# A minibinder against a bacterial HIT family protein

The target was a bacterial HIT family protein.

Target sequence: MTFQLDDRLRDDCHVLGRLPAGLVLLHRNAALPWFILVPETDVAELHQLPDALRISLVGAQDGLARFVARRFECHKLNVAALGNQVRQLHVHVIGRFEGDPCWPGPVWGRLPPGPAYGRAELDDLRAGLGDAIAMVPL

Starting binder sequence: MEVLRAVKRVRIEAEDGSRPPFTVYRAWIFRNEETGRYNVMVSLRRASGRVVRRHASVDGDFARVKVRGKTYFVYFEE

Computed backbone of the complex, before any changes:
């Protein structure tokens, strides 16, 4: 039995690449830098992860957070696991700005339709993540 | 909620009078649901070809955008 990315996550996101901790996704709505880490696991909750994978995921989350904060010069990050609509475990890492469409509220269910990422931009992000956190591009 | 419009033309100036090291090639204005105020997201292209995105509040027909500690004025021209 192989890990399979949830169809809604696949539909809503670009798959940027893979880390030992799991997949790195980018939400297609480019109104905010909305990254998602998806550990390759069948457990639904962070506290259920084996210790080795949980430690690896925290490291990936830290590395991704530093990349996003620096690349987009974010005012704040929002880091959260929700799971009410997509049960598959996934951790959001979202760049936030005092001028962003949803500030100071959460983005879930509130982010207006925005522009899309272009291919060159996605390739540059993949290269940047490769350099910063050793992500293997997909 | 809605993205209200893509901005067709933008002009950019550095606050310090220097030549901006990039161009603004896309800008989108949206309404913030909590405050009712308008915000813009701009896509900036550097000479290297790198594209970065920034957010700012709209002040009439312009916005103040920070990039790496420097402030730029982005003017919306229709």
């Amino acid at each position: 039995m192989t890990f399979q990315l949830d169809d809604r996550l696949r539909d809503d996101c670009h798959v940027l690449g893979r880390l030992p901790a799991g997949l790195v996704l980018l939400h297609r709505n480019a109104a905010l830098p909305w990254f998602i880490l998806v550990p390759e696991t069948d457990v639904a909750e962070l506290h259920q992860l084996p210790d080795a994978l949980r430690i690896s995921l925290v490291g990936a989350q830290d590395g991704l957070a530093r990349f996003v904060a620096r690349r987009f010069e974010c005012h704040k990050l929002n880091v959260a696991a929700l799971g009410n609509q997509v049960r598959q475990l996934h951790v959001h890492v979202i760049g936030r700005f005092e001028g962003d469409p949803c500030w100071p509220g959460p983005v879930w269910g509130r982010l207006p339709p925005g522009p899309a990422y272009g291919r060159a931009e996605l390739d540059d992000l993949r290269a940047g993540l490769g350099d910063a956190i050793a992500m293997v591009p997909l | 909620m809605e993205v209200l419009r893509a901005v067709k033309r933008v002009r950019i100036e550095a606050e310090d009078g220097s030549r901006p090291p990039f161009t603004v090639y896309r800008a989108w204005i949206f309404r913030n649901e909590e405050t009712g105020r308008y915000n813009v997201m701009v896509s900036l292209r550097r000479a290297s070809g790198r594209v970065v995105r920034r957010h700012a509040s709209v002040d009439g027909d312009f916005a103040r955008v920070k990039v790496r500690g420097k402030t730029y004025f982005v003017y919306f021209e229709e």

All structures and binding outcomes described here were computed rather than measured.

## The binder's N-terminus and central strands

Round 1 combined Met1→Leu and Arg54→His. Met1 had rested on the target's Pro112, and Arg54, on the fourth strand, had formed a salt bridge with the target's Glu73. Predicted affinity fell below that of the starting design, which remained the working design. The variant could not be placed reliably. Histidine is short and mostly uncharged, so a lost salt bridge was plausible, but either substitution could have been responsible.

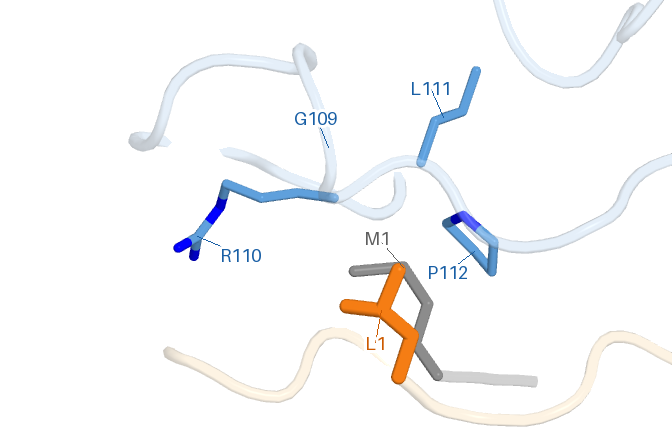
Met1→Leu near the target's Arg110 and Pro112, with the old side chain gray, the new one orange and target residues blue. Here and below, any dashes link polar atoms that lie close in one sampled model; only those that persist from model to model count as bonds in the text.

Round 2 made Arg54→Glu alone, reversing the charge that had paired with the target's Glu73. The prediction was much worse, and the variant was dropped. No dependable pose emerged; presumably attraction had become repulsion between two carboxylates.

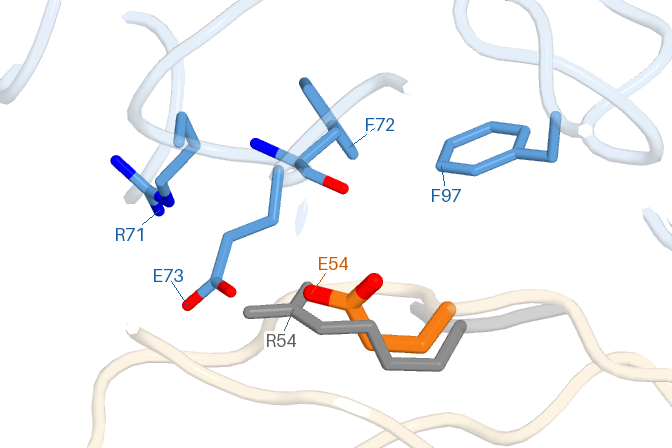
Arg54→Glu with the target's Arg71, Phe72, Glu73 and Phe97.

Round 3 paired Arg54→Phe, again at the Glu73 bridge, with Ala56→Leu, where the alanine had made no lasting target contact. Binding was expected to decrease sharply, and neither was kept. The pose was uncertain. Phenylalanine offers a carboxylate no charged partner, though the added bulk at 56 may also have hurt.

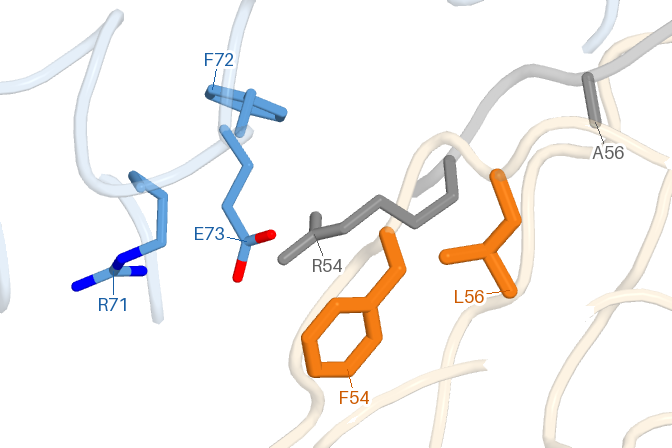
Arg54→Phe and Ala56→Leu near the target's Arg71, Phe72 and Glu73.

Round 4 introduced Asn32→Trp and Gly69→Lys. Asn32 had hydrogen-bonded to the target backbone at Asp100, Pro101 and Trp103, while Gly69 had no consistent contact. With both installed, the design was predicted to be an inferior binder and was set aside. It docked without confidence. An indole might have crowded that backbone, or the binder's loop might have needed its flexible glycine.

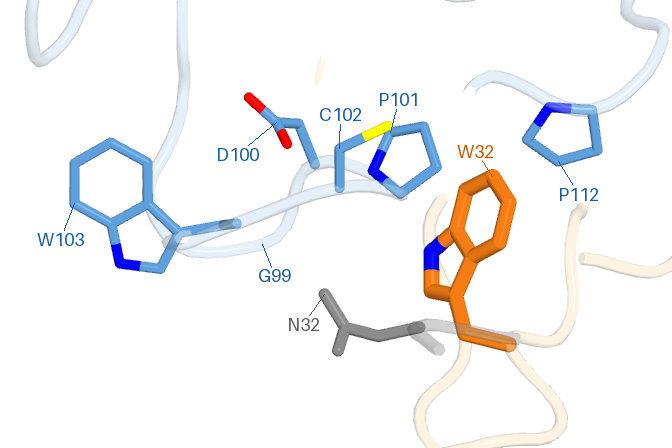
Asn32→Trp beside the target's loop from Gly99 to Trp103.

Round 5 tested Ala56→Lys, at a position without a regular target partner. In the model, this left the binder worse at binding, so alanine stayed. No trustworthy complex was available to explain why, though both larger residues tried here had now appeared in weaker predictions.

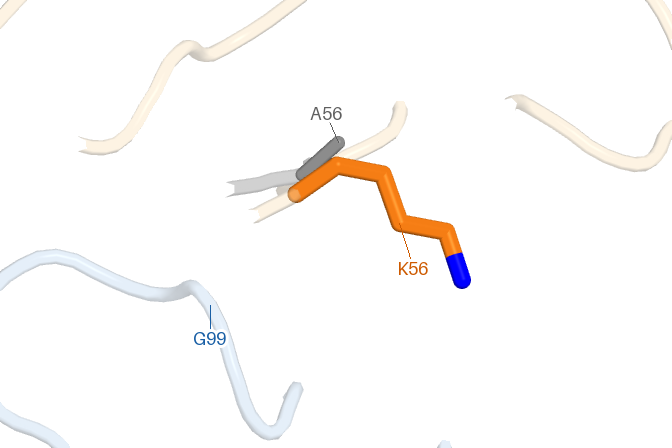
Ala56→Lys near the target's Gly99.

## The target's proline-rich loop and neighboring helices

Round 6 made Val3→Glu and Leu4→Pro. Val3 had grazed the target's Pro112, Pro113 and Gly114, and Leu4 had held no steady contact. Predicted affinity seemed to stay about where it was, and the pair was not adopted. Glu3 had no lasting partner, while Pro4 lay against Pro112 and Pro113, perhaps trading one small contact for another.

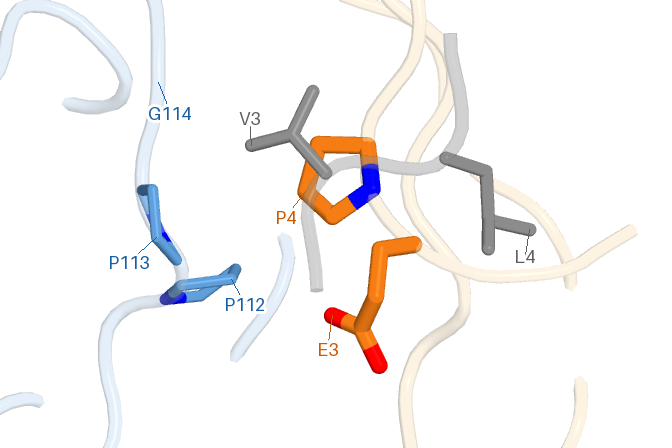
Val3→Glu and Leu4→Pro by the target's Pro112, Pro113 and Gly114.

Round 7 trimmed a side chain that had packed against the target's Glu121, with Val51→Ala. Computed affinity was essentially retained, and the working design stood. Ala51 instead made a backbone hydrogen bond to the target's Arg71. Either that compensated, or the valine had contributed little.

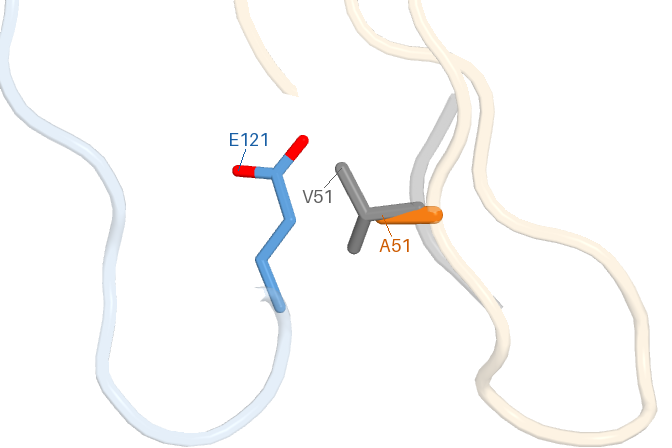
Val51→Ala next to the target's Glu121.

Round 8 joined Arg50→Tyr with Lys66→Ile. Arg50 had sat near the like-charged Arg71 of the target, and Lys66 had brushed its Glu73. The pair was predicted to be worse and was discarded. With no reliable pose, the cause was unclear, but removing the like charge had evidently not been enough.

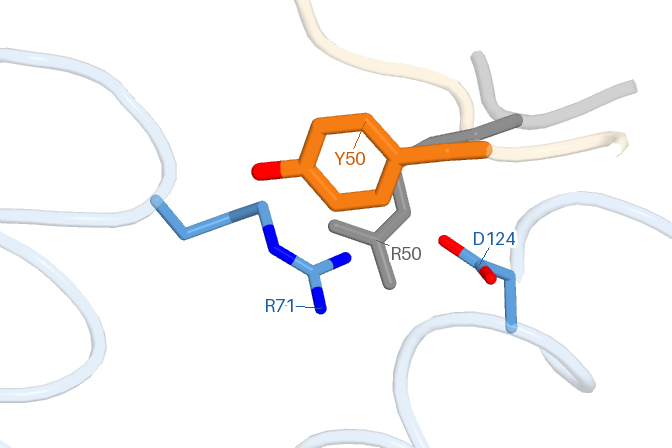
Arg50→Tyr near the target's Arg71 and Asp124.

Round 9 returned to the bridge with the target's Glu73 through Arg54→Asn. Binding was expected to decrease, so arginine stayed. The complex was again poorly defined. A short, neutral amide probably could not replace the reach and charge of arginine in this design.

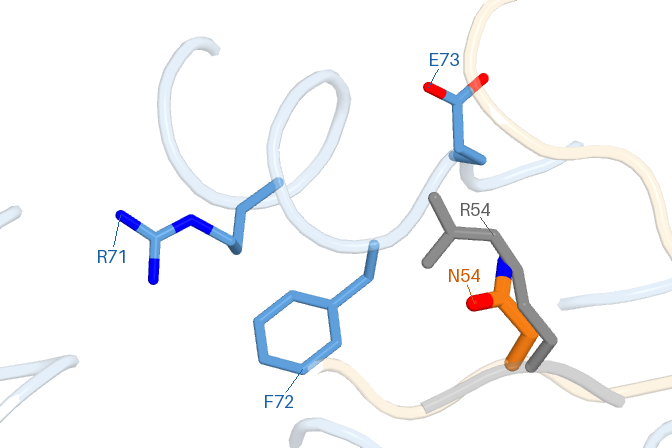
Arg54→Asn with the target's Arg71, Phe72 and Glu73.

Round 10 combined Arg50→Lys, beside the target's Arg71, with Arg68→Ile, whose backbone had hydrogen-bonded to the target's Glu73. The result was predicted to be a roughly equivalent binder and was not carried forward. Lys50 touched the target's Asp124 but remained near Arg71, and Ile68 kept the backbone bond. Preserving both the charge and that bond probably explained the small difference.

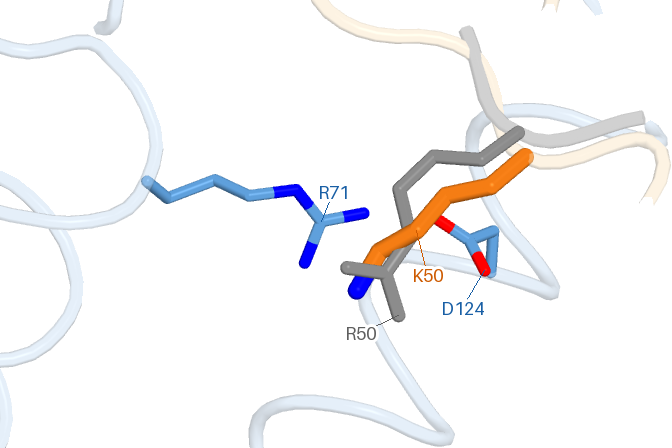
Arg50→Lys near the target's Arg71 and Asp124.

Round 11 enlarged the side chain resting on the target's Glu121, with Val51→Phe. In the model, this left the binder far better at binding, and it became the working design. Phe51 spread across Ala120, Glu121 and Asp124 of the target helix, and made a backbone hydrogen bond to Asp124. The binder's Tyr25 also reached Glu121 and its Arg53 bonded to the backbone of the target's Ala30, while Met1 left Pro112. The ring probably covered helical surface that valine and alanine were too small to reach; even acidic residues offer methylene groups for packing.

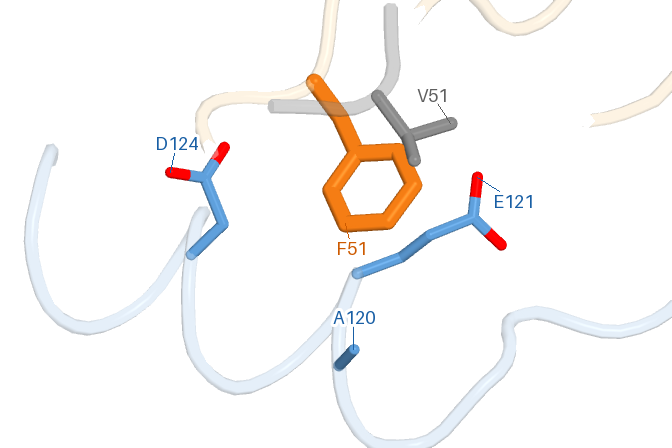
Val51→Phe against the target's Ala120, Glu121 and Asp124.

Round 12 made Trp28→Phe, where the indole had lain on the target's Pro115. Predicted affinity appeared about unchanged, and tryptophan stayed. Phe28 kept that contact, and the binder's Phe30 shifted from the target's Asp100 toward Ala31 and Pro115. Either aromatic ring seemed adequate against the proline.

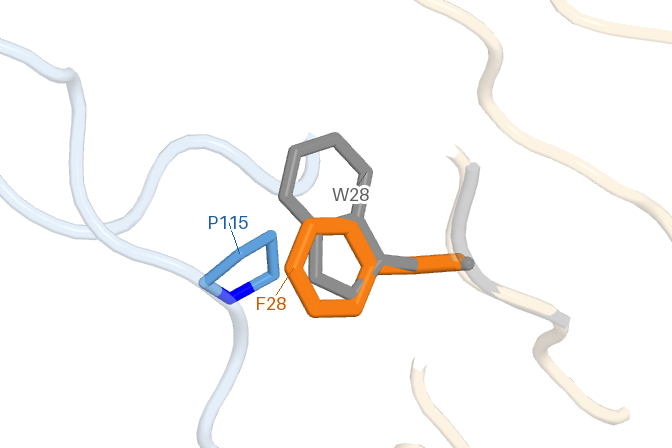
Trp28→Phe on the target's Pro115.

Round 13 paired Leu4→Phe with Arg54→Trp. Leu4 by now packed on the target's Gly114 and Pro115, and Arg54 held both the Glu73 bridge and a hydrogen bond to the target's Arg71 backbone. Computed affinity was roughly retained, and neither substitution was taken up. Phe4 extended to the target's Ala31 and Pro101, while Trp54 only skimmed Glu73. The binder's Val67 now touched Glu73 and its Arg68 took over the salt bridge, although its Glu33 lost a backbone bond to Pro101. Arg54 thus seemed replaceable when other contacts compensated.

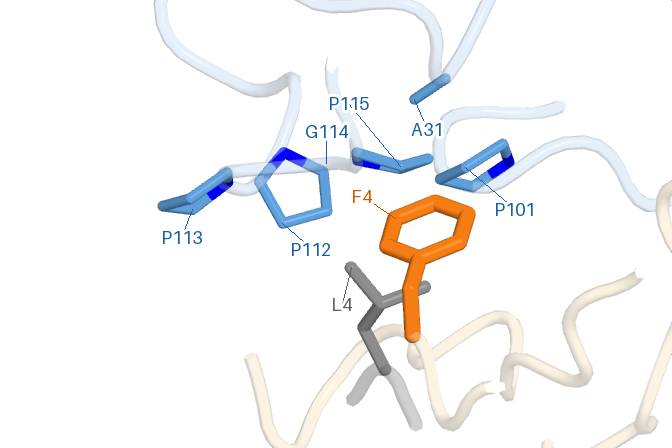
Leu4→Phe among the target's Ala31, Pro101 and Pro112 to Pro115.

Round 14 introduced Arg50→Glu and Arg53→Ala. Arg50 still lay near the target's Arg71. Arg53 had packed on the target's Phe72 and Tyr117, bonded to its Ala30 backbone and formed a salt bridge with its Glu121. The prediction was better, and both entered the working design. Glu50 just reached the target's Asp124, and Ala53 kept only Phe72. The binder's Arg26, Trp28 and Asn32 gained contacts with Pro115, Gly114 and Gly99, respectively. Relief of charge repulsion or a closer fit around the small alanine may have helped, but the two could not be separated.

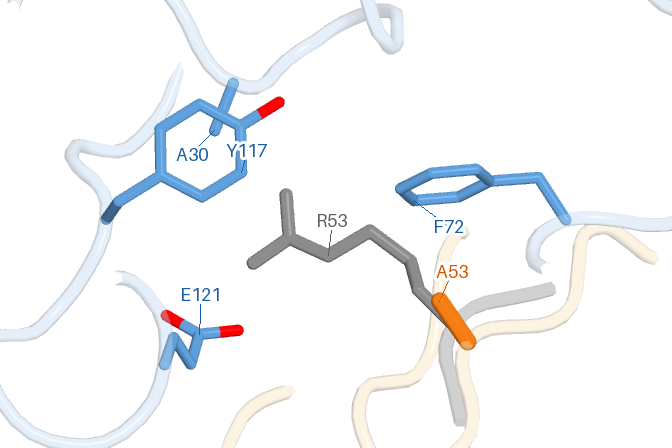
Arg53→Ala with the target's Ala30, Phe72, Tyr117 and Glu121.

## The target's loops around Pro101 and Ala31

Round 15 made Arg31→Glu and Glu34→Asp. Arg31 had lightly touched the target's Pro101, and Glu34 had packed on its Pro104. Binding was expected to decrease, and the pair was rejected. Glu31 held no steady contact, and Asp34 only grazed the target's Trp103 and Pro104. Losing a methylene may have loosened the packing, though the charge reversal could have contributed.

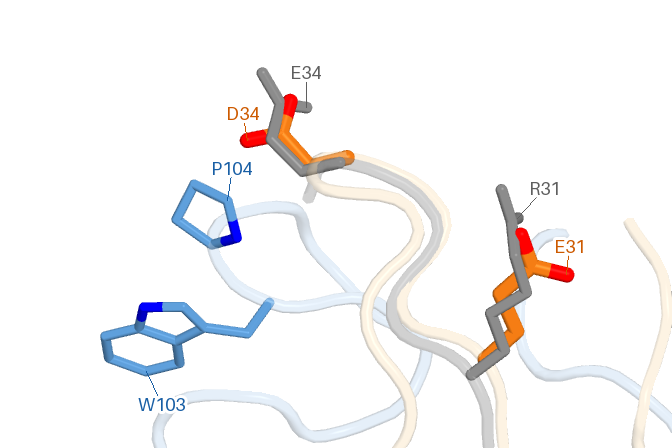
Arg31→Glu and Glu34→Asp near the target's Trp103 and Pro104.

Round 16 combined Glu33→Gln with Arg54→Asn. Glu33 had paired backbones with the target's Pro101, touched Cys102 and formed a salt bridge with Arg110; Arg54 still engaged the target's Arg71 and Glu73. The variant was predicted to be an inferior binder and went no further. Gln33 hydrogen-bonded to the Pro101 and Arg110 backbones and Asn54 to Glu73, while the binder's Arg26 and Asn32 lost packing contacts. Neutral hydrogen bonds were probably poor replacements for the salt bridges, though neither loss was isolated here.

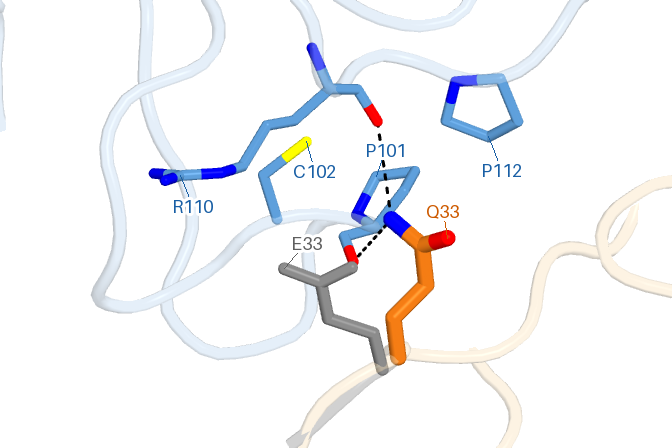
Glu33→Gln beside the target's Pro101, Cys102 and Arg110.

Round 17 tried Arg31→Glu, at the slight Pro101 contact, with Asn32→Ser. Asn32 had touched the target's Gly99 and bonded to the backbone of its Asp100 and Trp103. In the model, the binder came out about as good as before, and the working design was unchanged. Glu31 again found no partner, and Ser32 kept only Gly99. The binder's Asn39 lost Gly99, but new target contacts from Tyr25 to Gly118 and from Trp28 to Ala31 and Pro101 may have compensated. The tolerance of Glu31 here pointed tentatively to Asp34 as the liability in round 15.

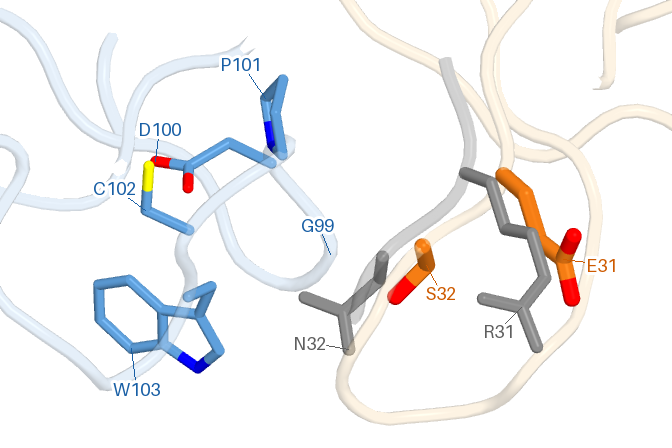
Arg31→Glu and Asn32→Ser along the target's Gly99 to Trp103.

Round 18 made Leu4→Pro and Met41→Asn. In the working design, Leu4 lay on the target's Pro112 and Met41 on its Phe97. Predicted affinity appeared higher, and both were carried forward. Pro4 kept Pro112, while Asn41 hydrogen-bonded to the backbone of the target's Ala30 and Ala31. The binder's Phe30 gained Pro112 and Gly114, and its Asn32 lost Gly99. An amide satisfying exposed backbone was an attractive explanation, since Pro4 had been part of a neutral pair earlier, but Asn41 was never tested alone.

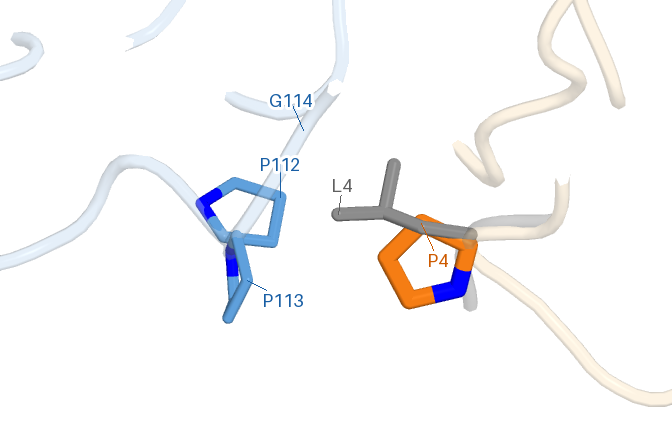
Leu4→Pro by the target's Pro112, Pro113 and Gly114.

Round 19 tested Asn39→Arg, where asparagine had packed on the target's Gly99. Predicted affinity diminished, and asparagine stayed. Arg39 kept Gly99 and added a hydrogen bond to the target's Glu98 backbone, and the binder's Asn32 regained Gly99. These contacts did not explain the decline, although confining a long, flexible side chain carries a cost.

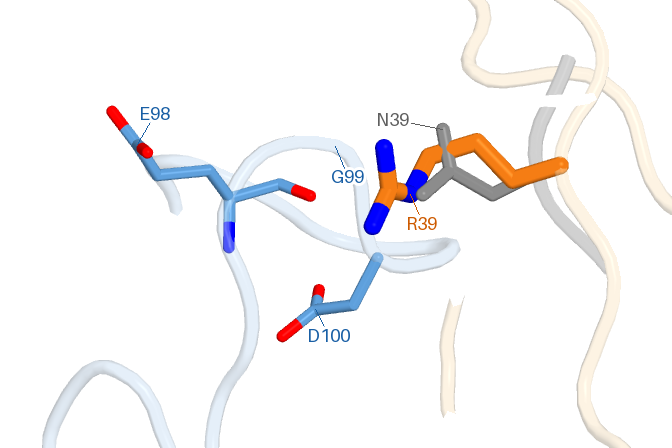
Asn39→Arg with the target's Glu98, Gly99 and Asp100.

## The whole interface

The best design came from round 18 and carried Leu4→Pro, Met41→Asn, Arg50→Glu, Val51→Phe and Arg53→Ala. It had a confidently modelled interface and was predicted to bind far better than the start.

Final binder sequence: MEVPRAVKRVRIEAEDGSRPPFTVYRAWIFRNEETGRYNVNVSLRRASGEFVARHASVDGDFARVKVRGKTYFVYFEE

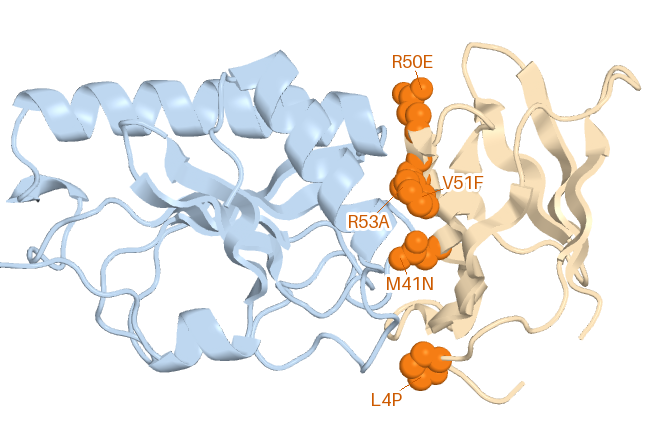
The final complex, with the target pale blue, the binder pale orange and side chains that differ from the start as orange spheres.

The predictions most clearly favored an aromatic side chain at binder position 51, covering the target helix from Ala120 to Asp124. They also supported rings at 28 and 30 against the target's proline-rich loops, with Pro4 on Pro112. Asn41 and Asn32 supplied hydrogen bonds to target backbone, though serine was tolerated at 32. Glu50 and Ala53 were favored as a pair, with the binder's Arg26 bridging to Glu121 in the final complex.

The predictions also favored keeping Glu33 opposite the target's Arg110, Glu34 on its Pro104, and a positive partner for its Glu73, usually Arg54. They argued most strongly against an acid at binder position 54, also against arginine at 39 and lysine at 56, and less certainly against tryptophan at 32.